Substitutions in a minibinder against a YCII-related protein

The target was a YCII-related domain-containing protein from Hyphomicrobiales.

Target sequence: MKYSIWYMRPEWFGEGISGARPDPKNLEATHVHLKDIHEFAQTSPLEAIYRAMQGEVWSPRGEARGLIRSKGLEHTSMSVGDIIVPEDSGQVFIVASFGFEEVTAPRTVAEAFAARKSEPAR

Starting binder sequence: SIEAEEKRYAKIASSLLDQALEAKESGGEGSNLARPDFQERLLKYAKKLYKKMSPEDREALKEKTKASPDLREFYDAFVALDNQ

Computed backbone of the complex, before any changes:
């Protein structure tokens, strides 16, 4: 199946890693479409894509450097904050601290910090 | 405004320290935060961020490192030993 790969813009890096989330209907505001790829794995296709998009795999001799630079990007390995979109569903999946998170609505850094606060133990 | 941006930088810097500690406490296993490529990128960003923080916010960040040796280690990487 075909997947769209989006890398986080350098200027949004701080927000993205601090828990902000893009508008899934307007990814261009925070991310750049890097390329499309086909993945045939029946189980864990997002994990397979993540591994395939590590710099030592898709750019072992720096082959991706031109593409990365032409897109105004500064990183080759898919990492926290980057996005995978399955073509068939249009679901937006963001690389999280562990695995992936589906993004269904935008979120600011302030909202992310507020959500982290837990209620008192009692 | 410049003051509003400084406040945002301080919040992000504090969040970065919390996330680094969380990744280390989880043992780094399976954590996307622990990847060397990401850590190098994070450190580079943190150094830029620190340079834009007010003196007061820098001191508050340093006070936060008293919570653990691991936070202090990451903070030392932040404050850029290239301040010569």
């Amino acid at each position: 199946m075909k997947y769209s790969i989006w890398y986080m813009r350098p200027e949004w890096f701080g927000e993205g890693i601090s828990g902000a989330r893009p508008d899934p209907k307007n990814l261009e505001a925070t991310h750049v479409h890097l390329k499309d790829i086909h993945e045939f794995a029946q189980t864990s296709p997002l994990e397979a894509i993540y591994r395939a998009m590590q710099g030592e795999v898709w750019s072992p001799r720096g082959e991706a450097r031109g593409l990365i630079r032409s897109k105004g990007l500064e990183h080759t390995s898919m990492s926290v904050g980057d996005i995978i979109v399955p073509e068939d569903s249009g679901q937006v999946f963001i690389v999280a601290s562990f695995g992936f998170e589906e993004v269904t609505a935008p979120r600011t850094v302030a909202e992310a910090f507020a959500a982290r606060k837990s209620e008192p133990a009692r | 405004s410049i003051e509003a941006e400084e406040k945002r930088y301080a919040k992000i810097a504090s969040s970065l320290l919390d996330q680094a500690l969380e990744a280390k406490e989880s043992g780094g296993e399976g954590s996307n935060l622990a990847r060397p490529d990401f850590q190098e990128r994070l450190l580079k960003y943190a150094k830029k961020l620190y340079k834009k923080m007010s003196p007061e916010d820098r001191e508050a960040l340093k006070e936060k490192t008293k919570a653990s040796p691991d936070l202090r280690e990451f903070y030392d990487a932040f404050v850029a030993l290239d301040n010569q």

All structures, and all judgments of whether binding rose, fell or held steady, were computed rather than measured.

Step 1. Compared with the starting design, the first parent, the binder carrying Arg8Trp and Arg41Tyr showed a predicted loss of affinity. Arg8, in helix 1, had formed a salt bridge with target Glu15. Arg41, in helix 2, had packed against target Phe13 and His75 and hydrogen-bonded to His75 and Ser79. Neutral aromatic rings lack arginine's charge and flexibility, but the variant could not be placed reliably on the target, so its contacts were unknown. The parent was kept.

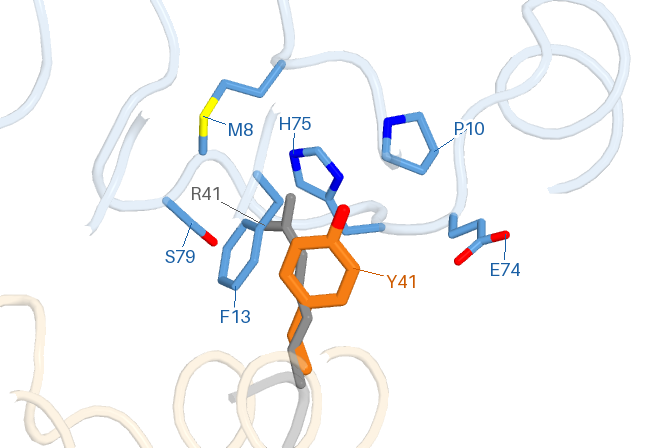
Arg41Tyr near target Phe13, His75 and Ser79, with the old side chain gray, the new one orange and target residues blue. These views use one predicted model apiece and draw its polar contacts as dashes; the description keeps to bonds found in a majority of the models.

Step 2. Arg8Ser and Leu42Phe made no appreciable difference to predicted binding. Serine gave up the salt bridge to target Glu15. In helix 2, Leu42 had rested against target Phe13, whereas the larger phenylalanine only grazed Phe13 and Ile17. Binder Ile12 also lost target Gly14. The bridge therefore seemed dispensable in this pairing, and neither substitution was retained.

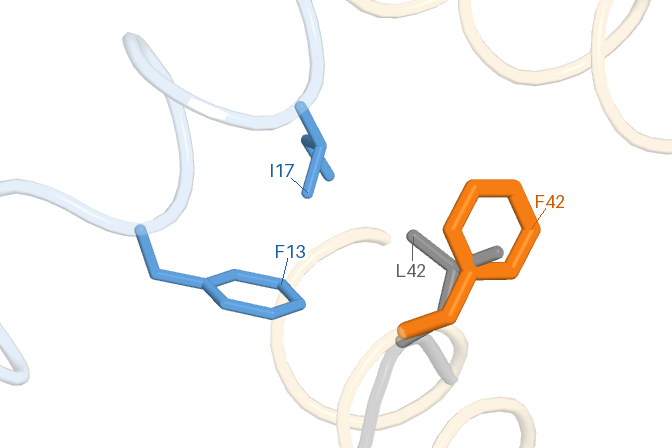
Leu42Phe beside target Phe13 and Ile17.

Step 3. For Phe38Leu with Leu42Tyr, the computed verdict was a loss. Phe38, in helix 2, had covered a hydrophobic patch of target Phe13, Ile17 and Val80, with Leu42 also against Phe13. Shrinking one side chain while giving its neighbor a bulky ring and a hydroxyl may have spoiled that fit, although no dependable model of the complex emerged to show it. The parent stood.

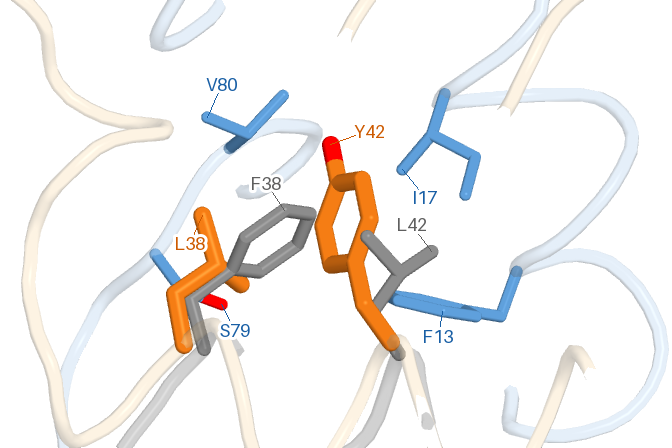
Phe38Leu and Leu42Tyr with target Phe13, Ile17, Ser79 and Val80.

Step 4. Glu6Gln and Asn32Pro left an about equally good binder in the prediction. Position 6, in helix 1, made no lasting target contact either way. Asn32, in the loop after that helix, had hydrogen-bonded to target Tyr50 and the backbones of Ala96 and Ser97, while packing on Tyr50, Val95 and Ser97. Proline, which has no hydrogen to donate, simply packed against Tyr50 and Val80. Binder Ser31 lost target Phe98, and Arg41 its bond to target Ser79. Nonpolar contact may have offset the missing bonds, but the pair was not adopted.

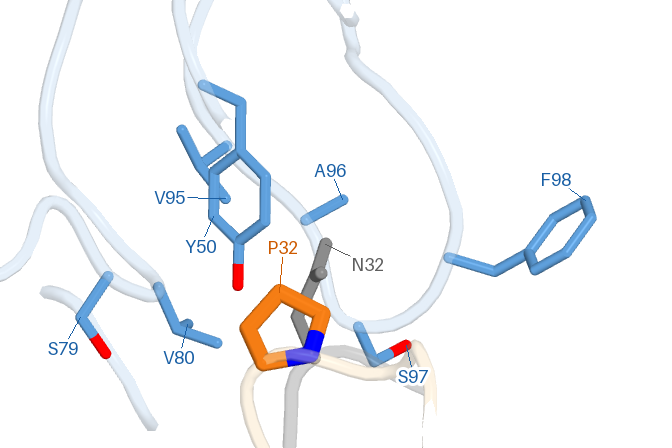
Asn32Pro among target Tyr50, Val80, Val95, Ala96 and Ser97.

Step 5. Relative to the parent, the binder carrying Lys11Arg and Asn32Pro showed a predicted gain in affinity. Lys11, in helix 1, had made no stable contact, whereas arginine lay against target Phe113. Proline again traded hydrogen bonds for packing, this time on target Tyr50, Val80 and Val95. Binder Ile12 gained target Glu15, Gln19 switched from hydrogen bonding to packing at target Ile17, and Ser31 lost target Phe98. The contrast with step 4 hinted at a role for position 11, though neither substitution was tested alone. This design became the parent.

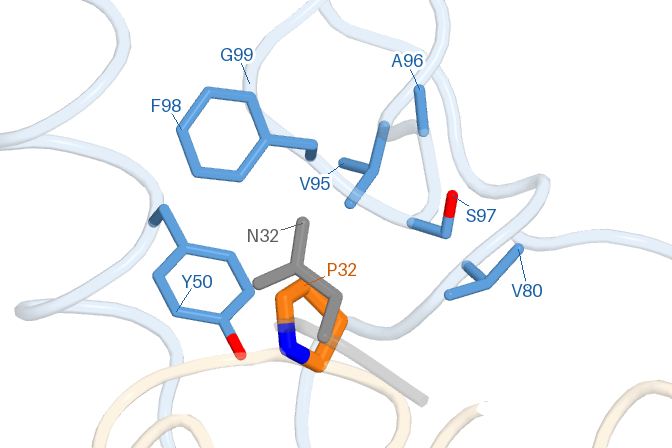
Asn32Pro against target Tyr50, Val80 and Val95.

Step 6. Gln19Asn and Leu33Ala made the modelled binder bind worse. In helix 1, Gln19 had packed on target Ile17, and the shorter asparagine hydrogen-bonded to its backbone instead. In the loop, alanine kept leucine's contact with target Ser97 and added a backbone hydrogen bond. However, binder Ile12, Pro32 and Arg35 lost packing on target Glu15, Val80 and Gln54, respectively. The new bonds apparently did not repay the lost packing, and both substitutions were dropped.

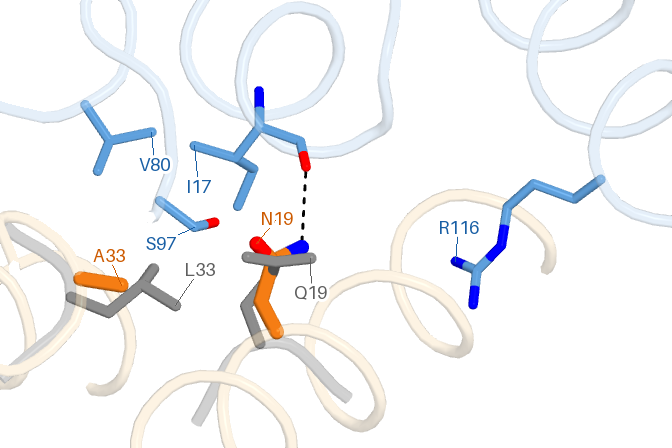
Leu33Ala and Gln19Asn with target Ile17, Val80 and Ser97.

Step 7. The computed verdict on Ser15Ala with Tyr45Glu was a gain. In helix 1, alanine preserved serine's packing on target Ser18 but gave up a hydrogen bond to it. In helix 2, Tyr45 had lain on target Pro10 and Phe13, while glutamate lay on Phe13 and Gly14 without a salt bridge. These contacts offered no clear explanation, though alanine's preference for helices might have helped. Both substitutions were carried forward.

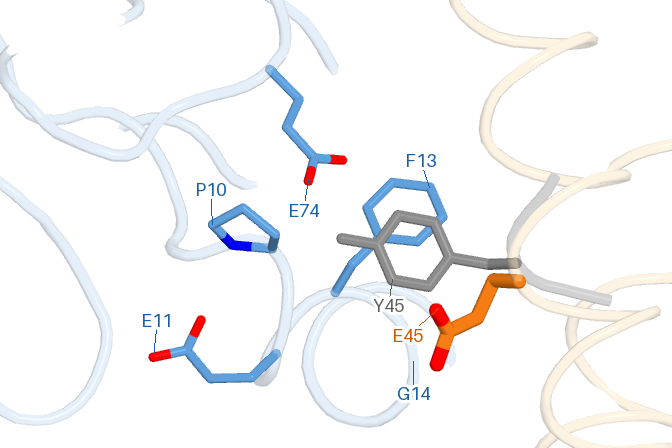
Tyr45Glu near target Pro10, Phe13 and Gly14.

Step 8. Arg8Lys and Ala23Gly left a binder predicted to be stronger. Lysine maintained the salt bridge to target Glu15 and added packing on Val109, plausibly through the hydrocarbon stretch behind its charge. Position 23, in helix 1, had no persistent target contact before or after, while binder Phe38 gained target Ser79. The added packing could have contributed, but an indirect effect of glycine could not be excluded. This became the new parent.

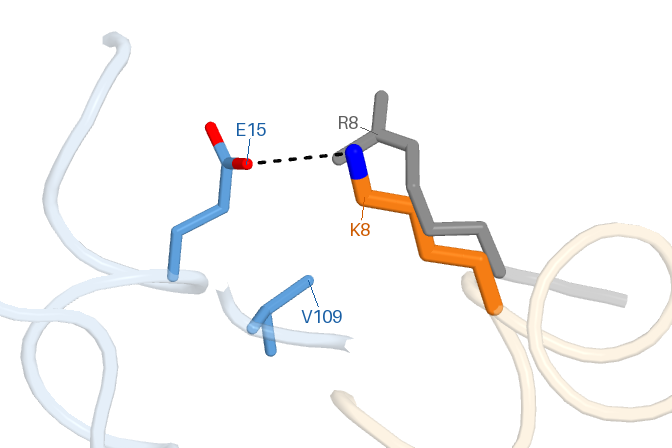
Arg8Lys with target Glu15 and Val109.

Step 9. Against that parent, the binder carrying Tyr9Ser and Leu33Ala lost predicted affinity. Position 9, in helix 1, did not engage the target in either form. Leu33 had by now packed on both Val80 and Ser97 of the target, and alanine reached only Ser97. Binder Gln19, Glu22 and Ser31 all gained hydrogen bonds to Ser97, but Arg35 and Phe38 lost packing on target Gln54 and Ser79. As in step 6, extra hydrogen bonds seemed a poor exchange for packing, and the parent remained.

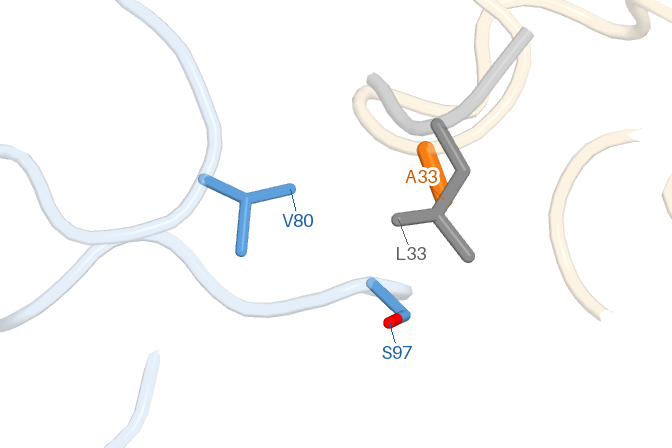
Leu33Ala beside target Val80 and Ser97.

Step 10. Ser31Ala and Leu33Ala made predicted binding much worse. Loop position 31 only brushed target Ser97 as either residue, and Ala33 again fell short of Val80. Binder Gln19 and Pro32 gained contacts with Ser97, but Lys8, Ile12 and Arg35 lost packing on target Val109, Phe113 and Gln54. Repeated losses with different partners cast suspicion on Leu33Ala, without explaining why this one was so large. The pair was discarded.

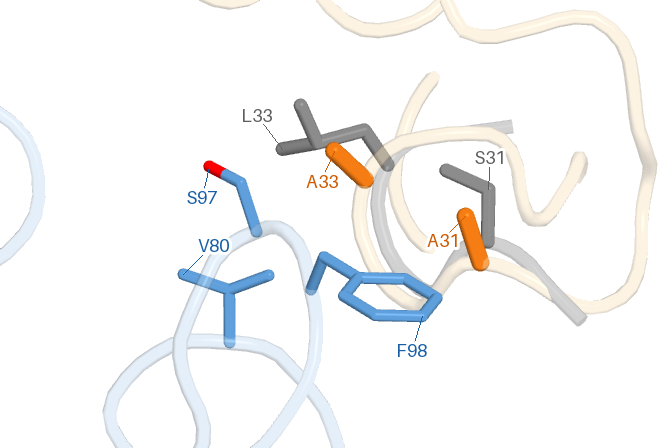
Leu33Ala and Ser31Ala near target Val80, Ser97 and Phe98.

Step 11. For Arg11Phe with Leu33Gln, the computed verdict was a large loss. Arg11 had packed only on target Phe113, whereas phenylalanine spread across Ser18, Val109, Ala112, Phe113 and Arg116. Its binder neighbor Ile12 lost Phe113, perhaps crowded out. The polar Gln33, like alanine before it, kept target Ser97 but lost Val80. Broader contact at position 11 thus did not rescue a design lacking Leu33, and the parent was retained.

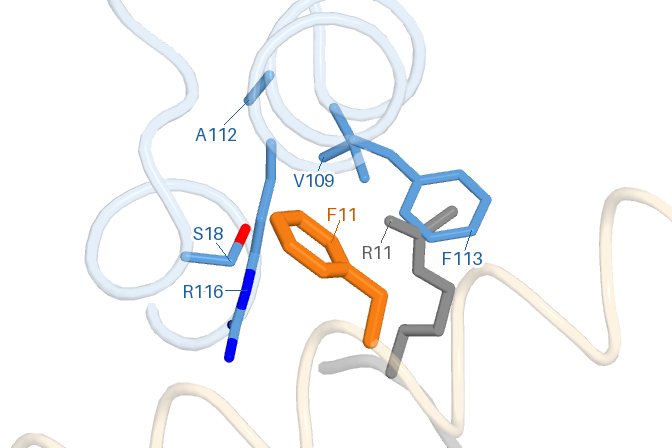
Arg11Phe among target Ser18, Val109, Ala112, Phe113 and Arg116.

Step 12. Ile12Ala and Gln19His left a far weaker binder in the prediction. Ile12, in helix 1, had packed on target Gly14 and Phe113, while alanine scarcely reached Ser18. Histidine preserved the packing on target Ile17 and added a bond to its backbone. Binder Glu22 gained a bond to target Ser97, but Lys8 lost target Val109 and Lys44 its salt bridge to target Glu74. Removing isoleucine's hydrophobic bulk was a plausible cause, though it was not isolated. Neither substitution was kept.

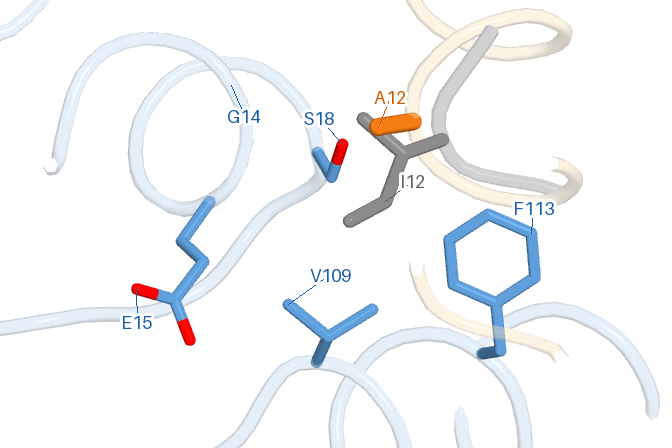
Ile12Ala near target Gly14, Ser18 and Phe113.

Step 13. Compared with the parent, the binder carrying Glu3Trp and Pro32Leu showed a steep predicted loss of affinity. Position 3, in helix 1, formed no regular target contact as either residue. Leu32 kept target Tyr50 and Val80 but exchanged Val95 for packing and a backbone bond at Ser97. Binder Ser31 regained target Phe98, while Arg35 lost its packing on target Gln54 and bridge to Glu56, and Asp37 its bond to target Ser77. Leucine may have rearranged the loop at its neighbors' expense. The parent stayed.

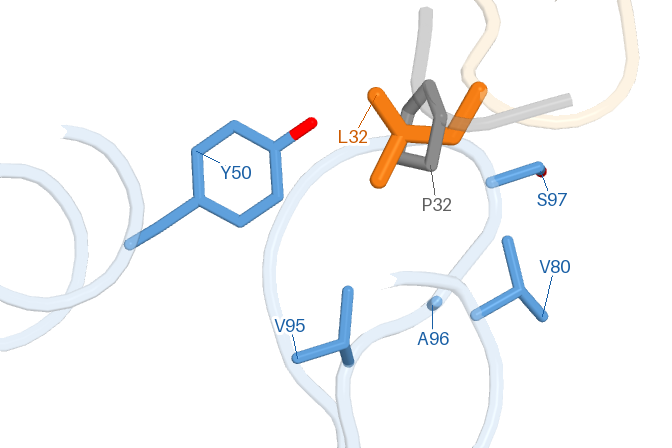
Pro32Leu with target Tyr50, Val80, Val95 and Ser97.

Step 14. Arg11Lys and Arg35Asn made the modelled binder bind much as before. Lysine packed on target Phe113 as arginine had. In the loop, Arg35 had packed on and hydrogen-bonded to target Gln54 and formed a salt bridge with Glu56, whereas asparagine only skimmed Gln54 and Ser77. Binder Asp37 also lost its bond to Ser77. These polar links therefore seemed to contribute little, weakening the case that their loss explained step 13. The parent was unchanged.

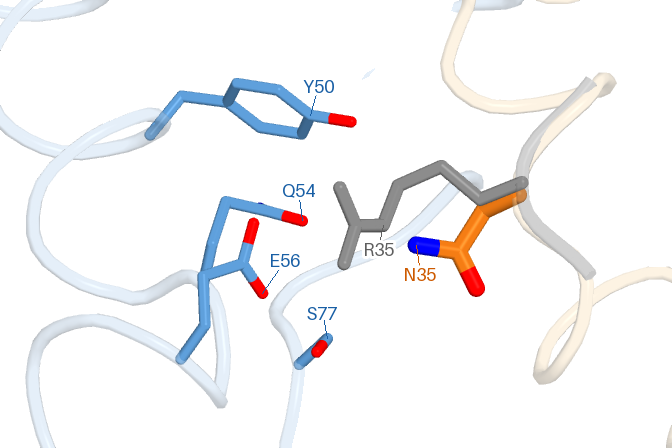
Arg35Asn near target Gln54, Glu56 and Ser77.

Step 15. The computed verdict on Glu6Gln with Tyr75Gly was a gain. Neither position 6 in helix 1 nor position 75 in helix 4 held a target contact before or after. Any benefit was presumably indirect, perhaps through the binder's charge or fold, and the contacts did not explain it. Both substitutions entered the parent.

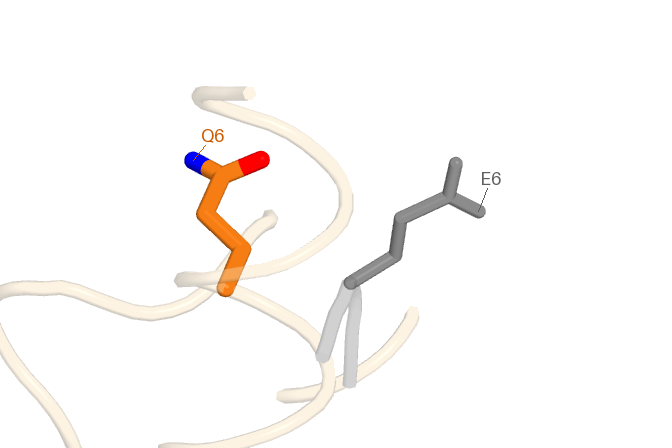
Glu6Gln, with the old binder overlaid on the new pose and no target residue near enough to draw.

Step 16. Arg11Glu and Lys64Arg left predicted binding about equal. Glutamate kept the packing on target Phe113 and removed a positive charge from beside target Lys117. Position 64, in helix 3, did not engage the target either way. With step 14, this suggested that position 11 accepted a long side chain of either charge. The parent was kept.

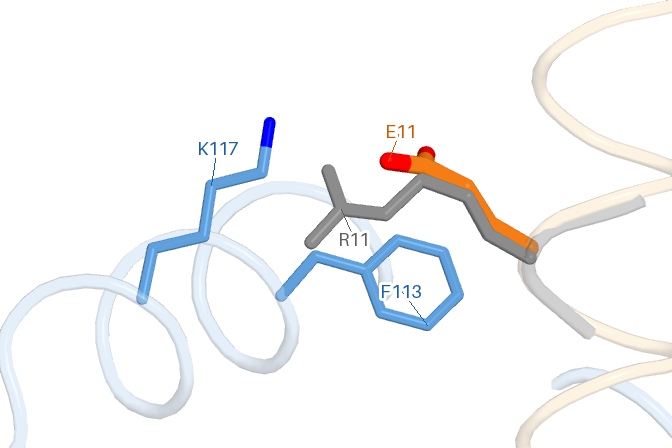
Arg11Glu beside target Phe113 and Lys117.

The design from step 15 was the best overall, with a confidently modelled interface and much better predicted binding than the start. It carried Glu6Gln, Arg8Lys, Lys11Arg, Ser15Ala, Ala23Gly, Asn32Pro, Tyr45Glu and Tyr75Gly.

Final binder sequence: SIEAEQKKYARIASALLDQALEGKESGGEGSPLARPDFQERLLKEAKKLYKKMSPEDREALKEKTKASPDLREFGDAFVALDNQ

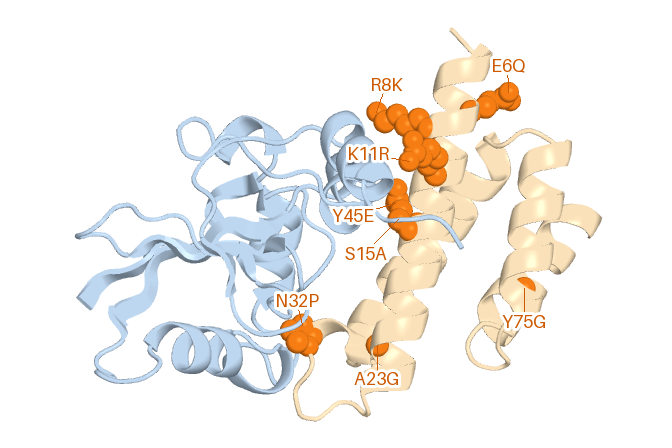
The final complex, with the target pale blue, the binder pale orange and side chains differing from the start as orange spheres.

Since substitutions came in pairs, the lessons for individual positions remained inferences. The predictions favored hydrophobic packing: binder Phe38, Leu42 and Leu16 over the target's Phe13 and Ile17 patch, Ile12 against target Gly14 and Phe113, and Pro32 and Leu33 around target Tyr50, Val80, Val95 and Ser97. Around these, the best design placed Lys8 by target Glu15, Ala15 on Ser18, Gln19 on Ile17, Glu45 on Phe13, and the long, hydrogen-bonding Arg41 by His75 and Ser79. Its binder Asp18 and Lys44 formed salt bridges with target Arg116 and Glu74, but were never varied. Position 11 tolerated either charge, and position 35 a shorter polar residue.

The predictions argued against shrinking Ile12 or Phe38, putting leucine at 32, or placing aromatic rings at both 8 and 41. Most consistently, they disfavored a small or polar residue at 33, and extra hydrogen bonds to the target's Ile17 or Ser97 did not make up for lost packing.